The target is MobA, a protein from Bacteroidia, and the sequence used here may be just one domain of it. The binding site is a long, mostly helical surface, where nonpolar side chains are interspersed with polar and charged ones.

Target sequence: MRNENRHGGSPSYRYYVRLNEKDNSRFLDLYEKSGIGNKSEFIRRRLFLTPFRVITHDKSAADYYTRLTHIHAQIRKVGVLYNQAVRSINTYHSVKTAAVLLQKLEQYTGELHALLEETNRLTKAFEERWLPR

The binder is a 92-residue minibinder that lays two helices along this surface. It starts as: MAEAELRRKIREPSKAMDEVSDVLEELMEEWEEIREMFKKVEEDGDEEAKEELLELLWKSAKKLLRMLRRLADVQAQLMAVLAAARRRRRRR

Computed backbone of the complex, before any changes:
Amino acid sequence: MRNENRHGGSPSYRYYVRLNEKDNSRFLDLYEKSGIGNKSEFIRRRLFLTPFRVITHDKSAADYYTRLTHIHAQIRKVGVLYNQAVRSINTYHSVKTAAVLLQKLEQYTGELHALLEETNRLTKAFEERWLPR
Amino acid sequence: MAEAELRRKIREPSKAMDEVSDVLEELMEEWEEIREMFKKVEEDGDEEAKEELLELLWKSAKKLLRMLRRLADVQAQLMAVLAAARRRRRRR
Repeated sequence: MRNENRHGGSPSYRYYVRLNEKDNSRFLDLYEKSGIGNKSEFIRRRLFLTPFRVITHDKSAADYYTRLTHIHAQIRKVGVLYNQAVRSINTYHSVKTAAVLLQKLEQYTGELHALLEETNRLTKAFEERWLPR
Repeated sequence: MAEAELRRKIREPSKAMDEVSDVLEELMEEWEEIREMFKKVEEDGDEEAKEELLELLWKSAKKLLRMLRRLADVQAQLMAVLAAARRRRRRR
């Protein structure tokens, strides 16, 4: 009888998953703490002994809250650069300084614009998903 | 009734986000033009053109400030809507 790392009565199907370094470290830690001497059995037990939580509005809402928080933070960044530009114009009358601040303002406003577009796409999708009946 | 009100409270800030997004895009285009004009003014040393350009920058920055204020209101509205929606879902 072969000694294989696979487990189960009739292990006839094999699936593959790749893990990044962080996820692999977490996998190995959970495996070691499990006391199960076979990774295939450990994986199977984790899959079938713990019910899947269906990805629901709660995960989508958490992602959406995160994006709204990023919008708030970006508003502050753009506001700071705006204030710096105003002070530079009033204090130095420097074309070079104004141009440098304007370039940063363009960059951060562009990041805000992209974040806003993505957030609004999620807003419209959330409206459809949250309110269907 | 509560469902229709919640939907409207999502659509209004969503429209505002689209409007703000359009203005931000316009501003970035304006700033690119202003930046090119700064280069030309610096090369020519034209102080009158420099002052006009700084006035344009100030005007566009005021528009940006209005958009940032509007966006802060939109963000607060959406946070409130999400909180209300979560309470309604839990009652089901």

Each new design makes one or more swaps in the working design, the best one so far, and is compared with it. All the structures and binding effects here come from computation, not from measurement.

What happens with L68I, in the binder's second helix? The design is predicted to bind worse. The leucine rests against target I75 and V78, while isoleucine keeps only I75. The two are equally large and both nonpolar, so the likely problem is shape: isoleucine branches closer to the backbone.

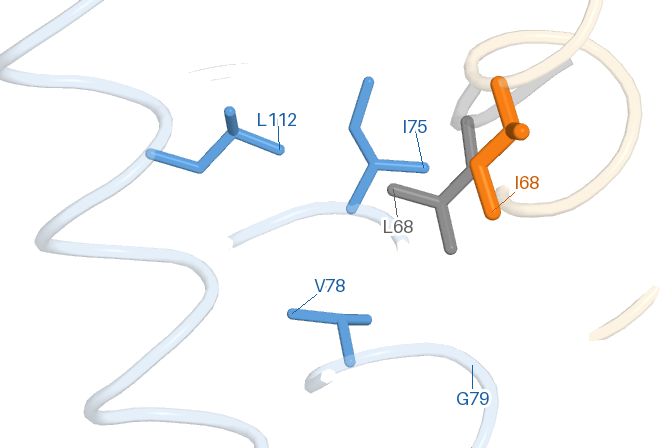
Binder swap L68I beside target I75, V78, G79 and L112, with the old side chain in gray, the new one in orange and target residues in blue. Each close-up shows one of several predicted models, with close polar atoms joined by dashes; the text goes by what most predictions agree on, which may be fewer bonds.

How about R89M, near the end of the same helix? This swap is predicted to be harmless, but brings no gain and is not kept. Methionine preserves arginine's contact with target W130 and adds H57, which suggests that lying against the tryptophan does not require a positive charge.

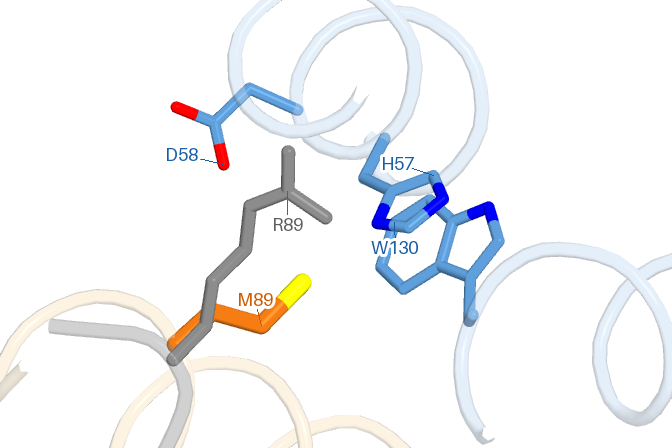
Binder swap R89M with target H57, D58 and W130.

What do R35E and L68F do together, one on each helix? The predicted effect is strongly negative, and the binder can no longer be placed reliably on the target. Glutamate replaces an arginine that forms a salt bridge with target E106, so it could turn attraction into repulsion. Phenylalanine may crowd target I75 and V78. Either swap, or both, could be responsible.

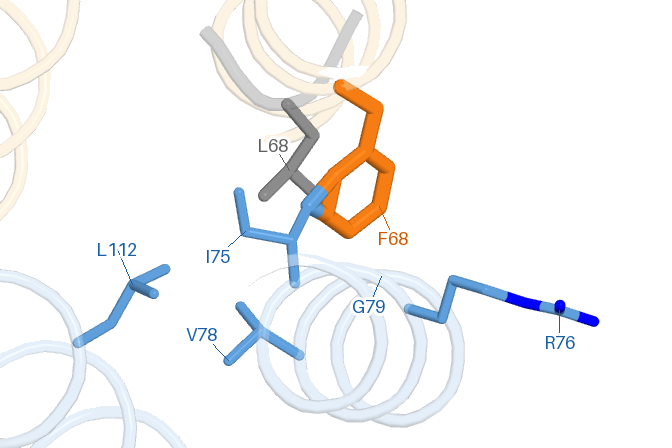
Binder swap L68F with target I75, R76, V78, G79 and L112.

How does L71Y, in the second helix, fare? It is predicted to be very harmful. The leucine sits in a nonpolar patch made of target I71, I75, L112 and L116. There is no trustworthy model of the new complex, but tyrosine's large ring and polar hydroxyl are plausibly a poor fit for that space.

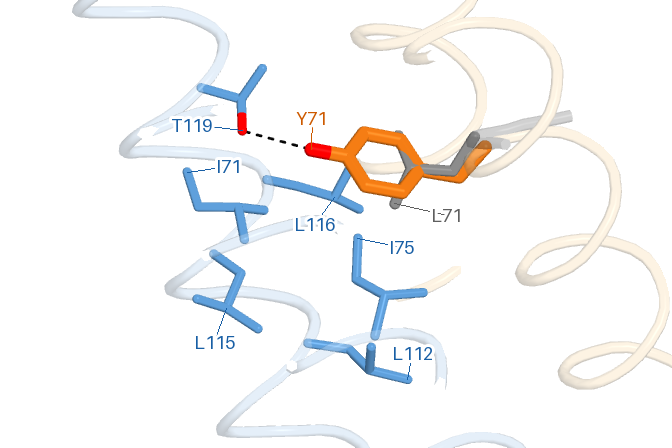
Binder swap L71Y among target I71, I75, L112, L115, L116 and T119.

What comes of reversing a charge on the second helix with K62E? The predicted effect is neutral. The lysine only grazes target Y82, and glutamate finds no lasting partner, so this position seems to contribute little to the interface. The working design keeps K62.

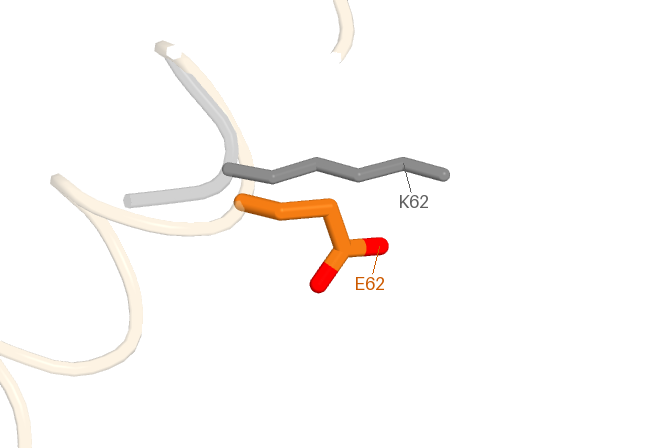
Binder swap K62E, with no target residue near enough to draw.

And L82E, farther along that helix? This design is predicted to bind far worse. Binder L82 nestles against the aromatic rings of target Y64, Y65 and F126, and with glutamate the binder's placement becomes uncertain. A likely reason is the cost of pulling a charged group out of water and into nonpolar surroundings.

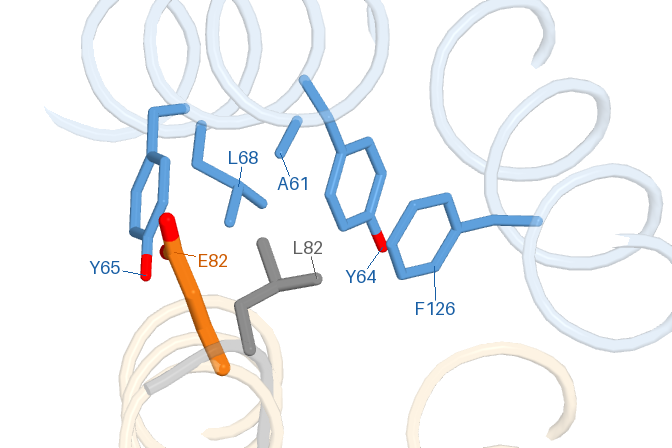
Binder swap L82E, laid onto the earlier design's pose, with target A61, Y64, Y65, L68 and F126.

What does R7Y do at the start of the first helix? Predicted binding stays about the same, and the swap is dropped. Arginine touches target E127 and L131 and hydrogen-bonds to the L131 backbone. Tyrosine retains only the packing against L131, so that hydrogen bond appears dispensable.

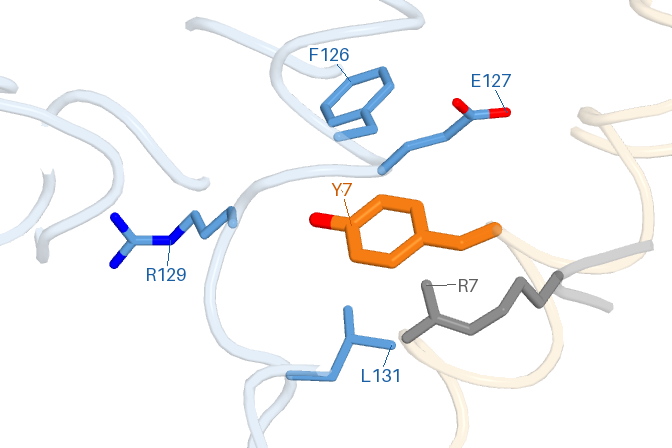
Binder swap R7Y with target F126, E127, R129 and L131.

What if the second helix takes both L57N and L68V? The pair is predicted to be very harmful. Asparagine still reaches target I89 and L102, but offers these oily side chains a polar amide in place of leucine. The shorter valine loses target V78 and only brushes I75. Both swaps could weaken the nonpolar packing, and their shares cannot be separated.

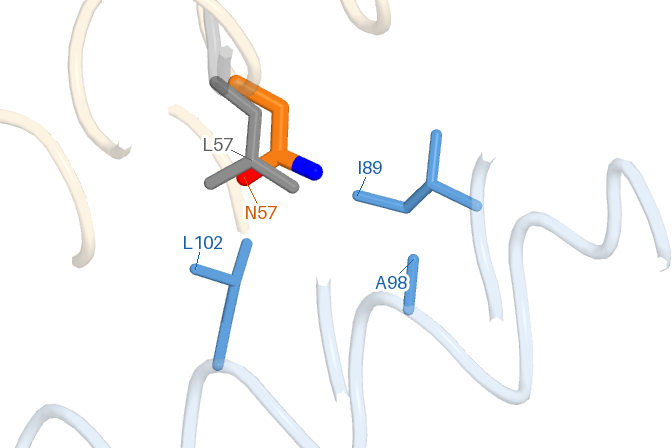
Binder swap L57N with target I89, A98 and L102.

How does L54F play out, early in the second helix? It is predicted to be helpful. Leucine hardly reaches target I89, whereas phenylalanine settles against I89, H93 and A98. The larger ring probably fills space that leucine leaves empty. L54F is carried forward into the working design.

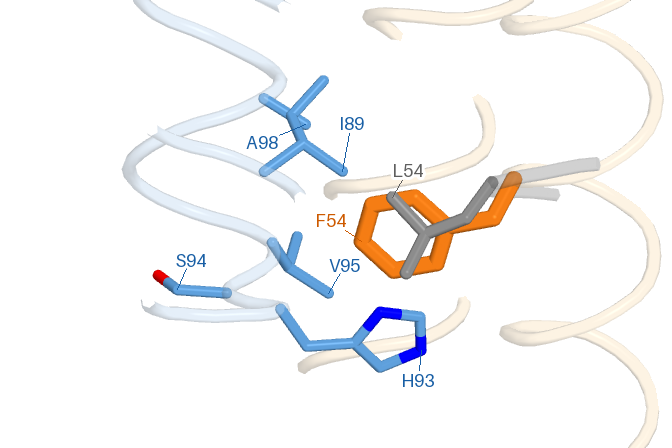
Binder swap L54F with target I89, H93, S94, V95 and A98.

What about E3R, at the binder's N-terminal tip? The predicted effect is neutral, so E3 stays. Arginine keeps glutamate's contact with target L131, adds R133 and hydrogen-bonds to the backbone of P132. These additions involve the very end of the target chain, where flexibility may limit their value.

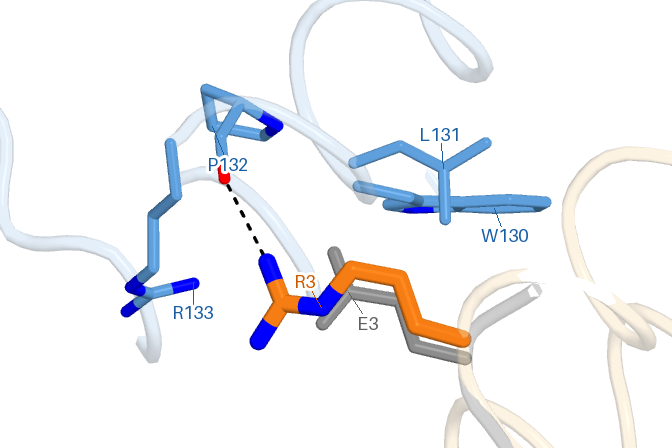
Binder swap E3R with target W130, L131, P132 and R133.

What happens when W31L on the first helix is paired with Q75V on the second? The design is predicted to bind better. Leucine holds on to tryptophan's contacts with target L102, L105 and E106 but gives up T109, which binder L27 now touches. Valine loses glutamine's hydrogen bond to the backbone of target L68, stays against that residue and adds H72. Compact nonpolar side chains may let the helices fit together more neatly, though neither swap can be credited alone. Both join the working design.

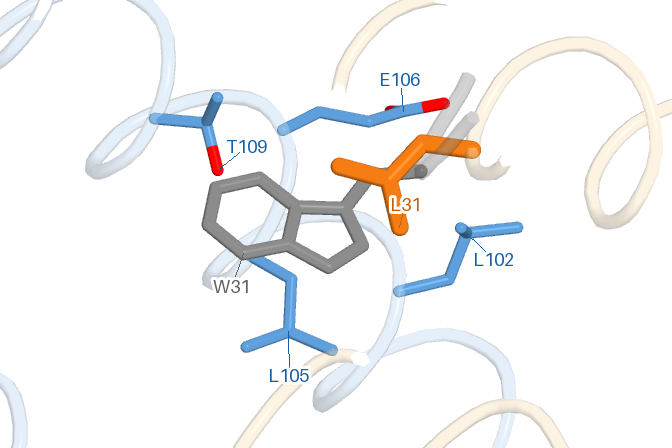
Binder swap W31L with target L102, L105, E106 and T109.

What does L71A do in the second helix? It is predicted to be harmless, though it is not adopted. Alanine touches target I75, L112 and L116, just as leucine does in the working design. Set beside the earlier tyrosine result, this suggests that the position tolerates shrinking much more readily than a bulky, partly polar ring.

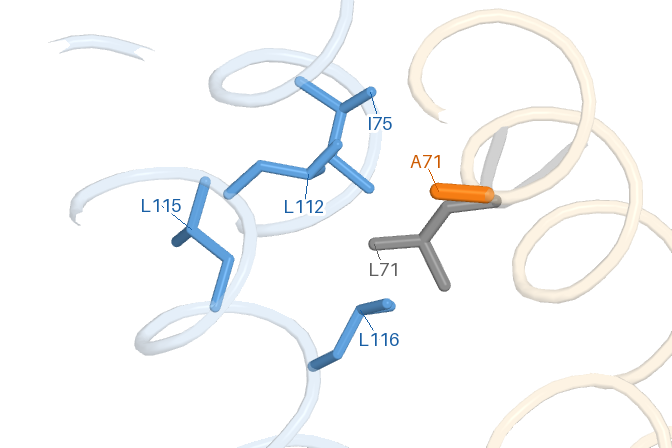
Binder swap L71A with target I75, L112, L115 and L116.

And if the newly added valine changes again, with V75S? The predicted effect is negative. Serine still touches target H72 and even hydrogen-bonds to it, but loses valine's contact with target L68. Nonpolar packing seems to be worth more here than a hydrogen bond that must compete with water. Valine stays.

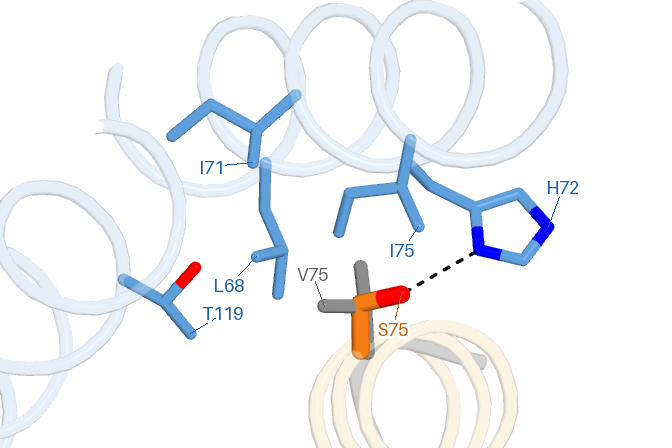
Binder swap V75S with target L68, I71, H72, I75 and T119.

How do the neighboring second-helix swaps L82I and A83V fare? Together they leave predicted binding about level, and neither is kept. Isoleucine retains target Y64, Y65 and F126 and adds target A61, while valine meets Y65 more fully than alanine does. Unlike glutamate, isoleucine preserves the nonpolar character that this aromatic patch appears to need.

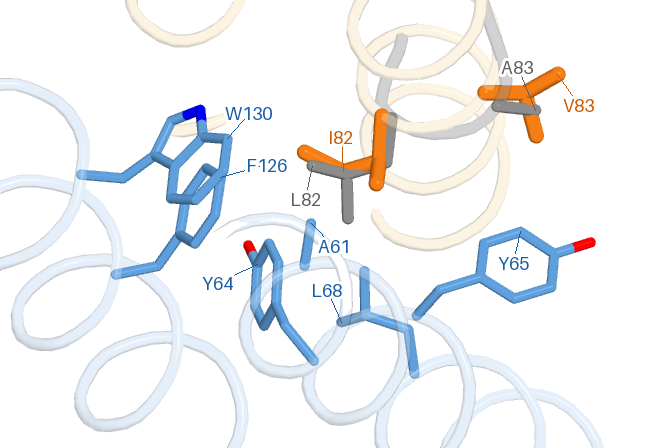
Binder swaps L82I and A83V with target A61, Y64, Y65, L68, F126 and W130.

What is the effect of M17L in the first helix? The swap is predicted to be harmless, with no benefit to carry forward. Methionine lies against target T119 and N120, and leucine against T119 alone. New contacts elsewhere, such as binder L24 with target L116, may offset the loss.

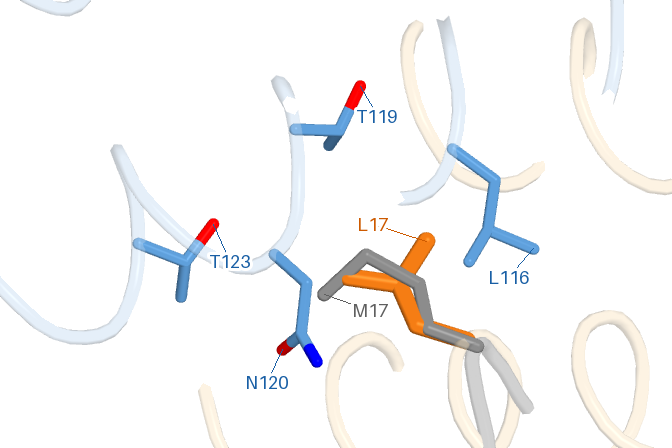
Binder swap M17L with target L116, T119, N120 and T123.

What if E3R returns alongside R86E, at the other end of the binder chain? The predicted effect is neutral, and the working design is unchanged. Binder position 3 touches target L131 either way. At 86, glutamate loses arginine's contact with target A62 and sits near the similarly charged D58. Water may screen that repulsion at the edge of the interface.

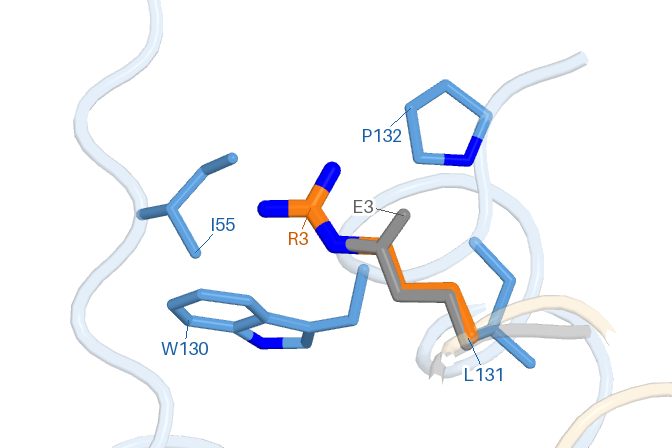
Binder swap E3R with target I55, W130, L131 and P132.

How about L24I, midway along the first helix? This design is predicted to bind about as well as the working design, which keeps L24. Both side chains contact target L112 and H113, so this spot seems less particular about branching than binder position 68.

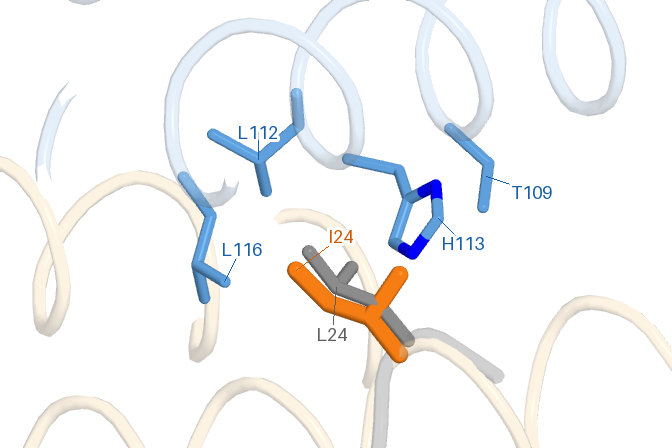
Binder swap L24I with target T109, L112, H113 and L116.

The best design overall carries W31L, L54F and Q75V. It is predicted to bind far better than the start, and its interface is modelled with confidence.

Final sequence: MAEAELRRKIREPSKAMDEVSDVLEELMEELEEIREMFKKVEEDGDEEAKEELFELLWKSAKKLLRMLRRLADVVAQLMAVLAAARRRRRRR

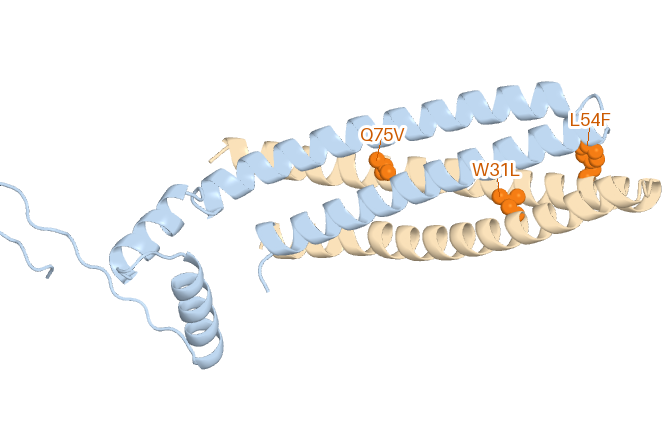
The whole final complex, with the target in pale blue, the binder in pale orange and the side chains changed by W31L, L54F and Q75V as orange spheres.

So what does MobA want from a binder? The predictions favor a long nonpolar face with each side chain sized to its spot. On the binder's second helix, that means an aromatic ring at 54 near target H93 and A98, leucine at 68 against target V78, and a compact nonpolar residue such as valine at 75 against target L68 and H72. Binder position 71 accepts leucine or alanine, and 82 suits leucine or isoleucine against target Y64, Y65 and F126.

The favored design also has binder L31 and L57 around target L102, and binder R35 in a salt bridge with target E106, although the evidence for these comes only from paired swaps.

The predictions argue against a charge at binder position 82, tyrosine at 71, serine at 75 and replacing the leucine at 68. Extra contacts near the binder's ends bring little, so the better prospects lie in close nonpolar packing along the target's helices.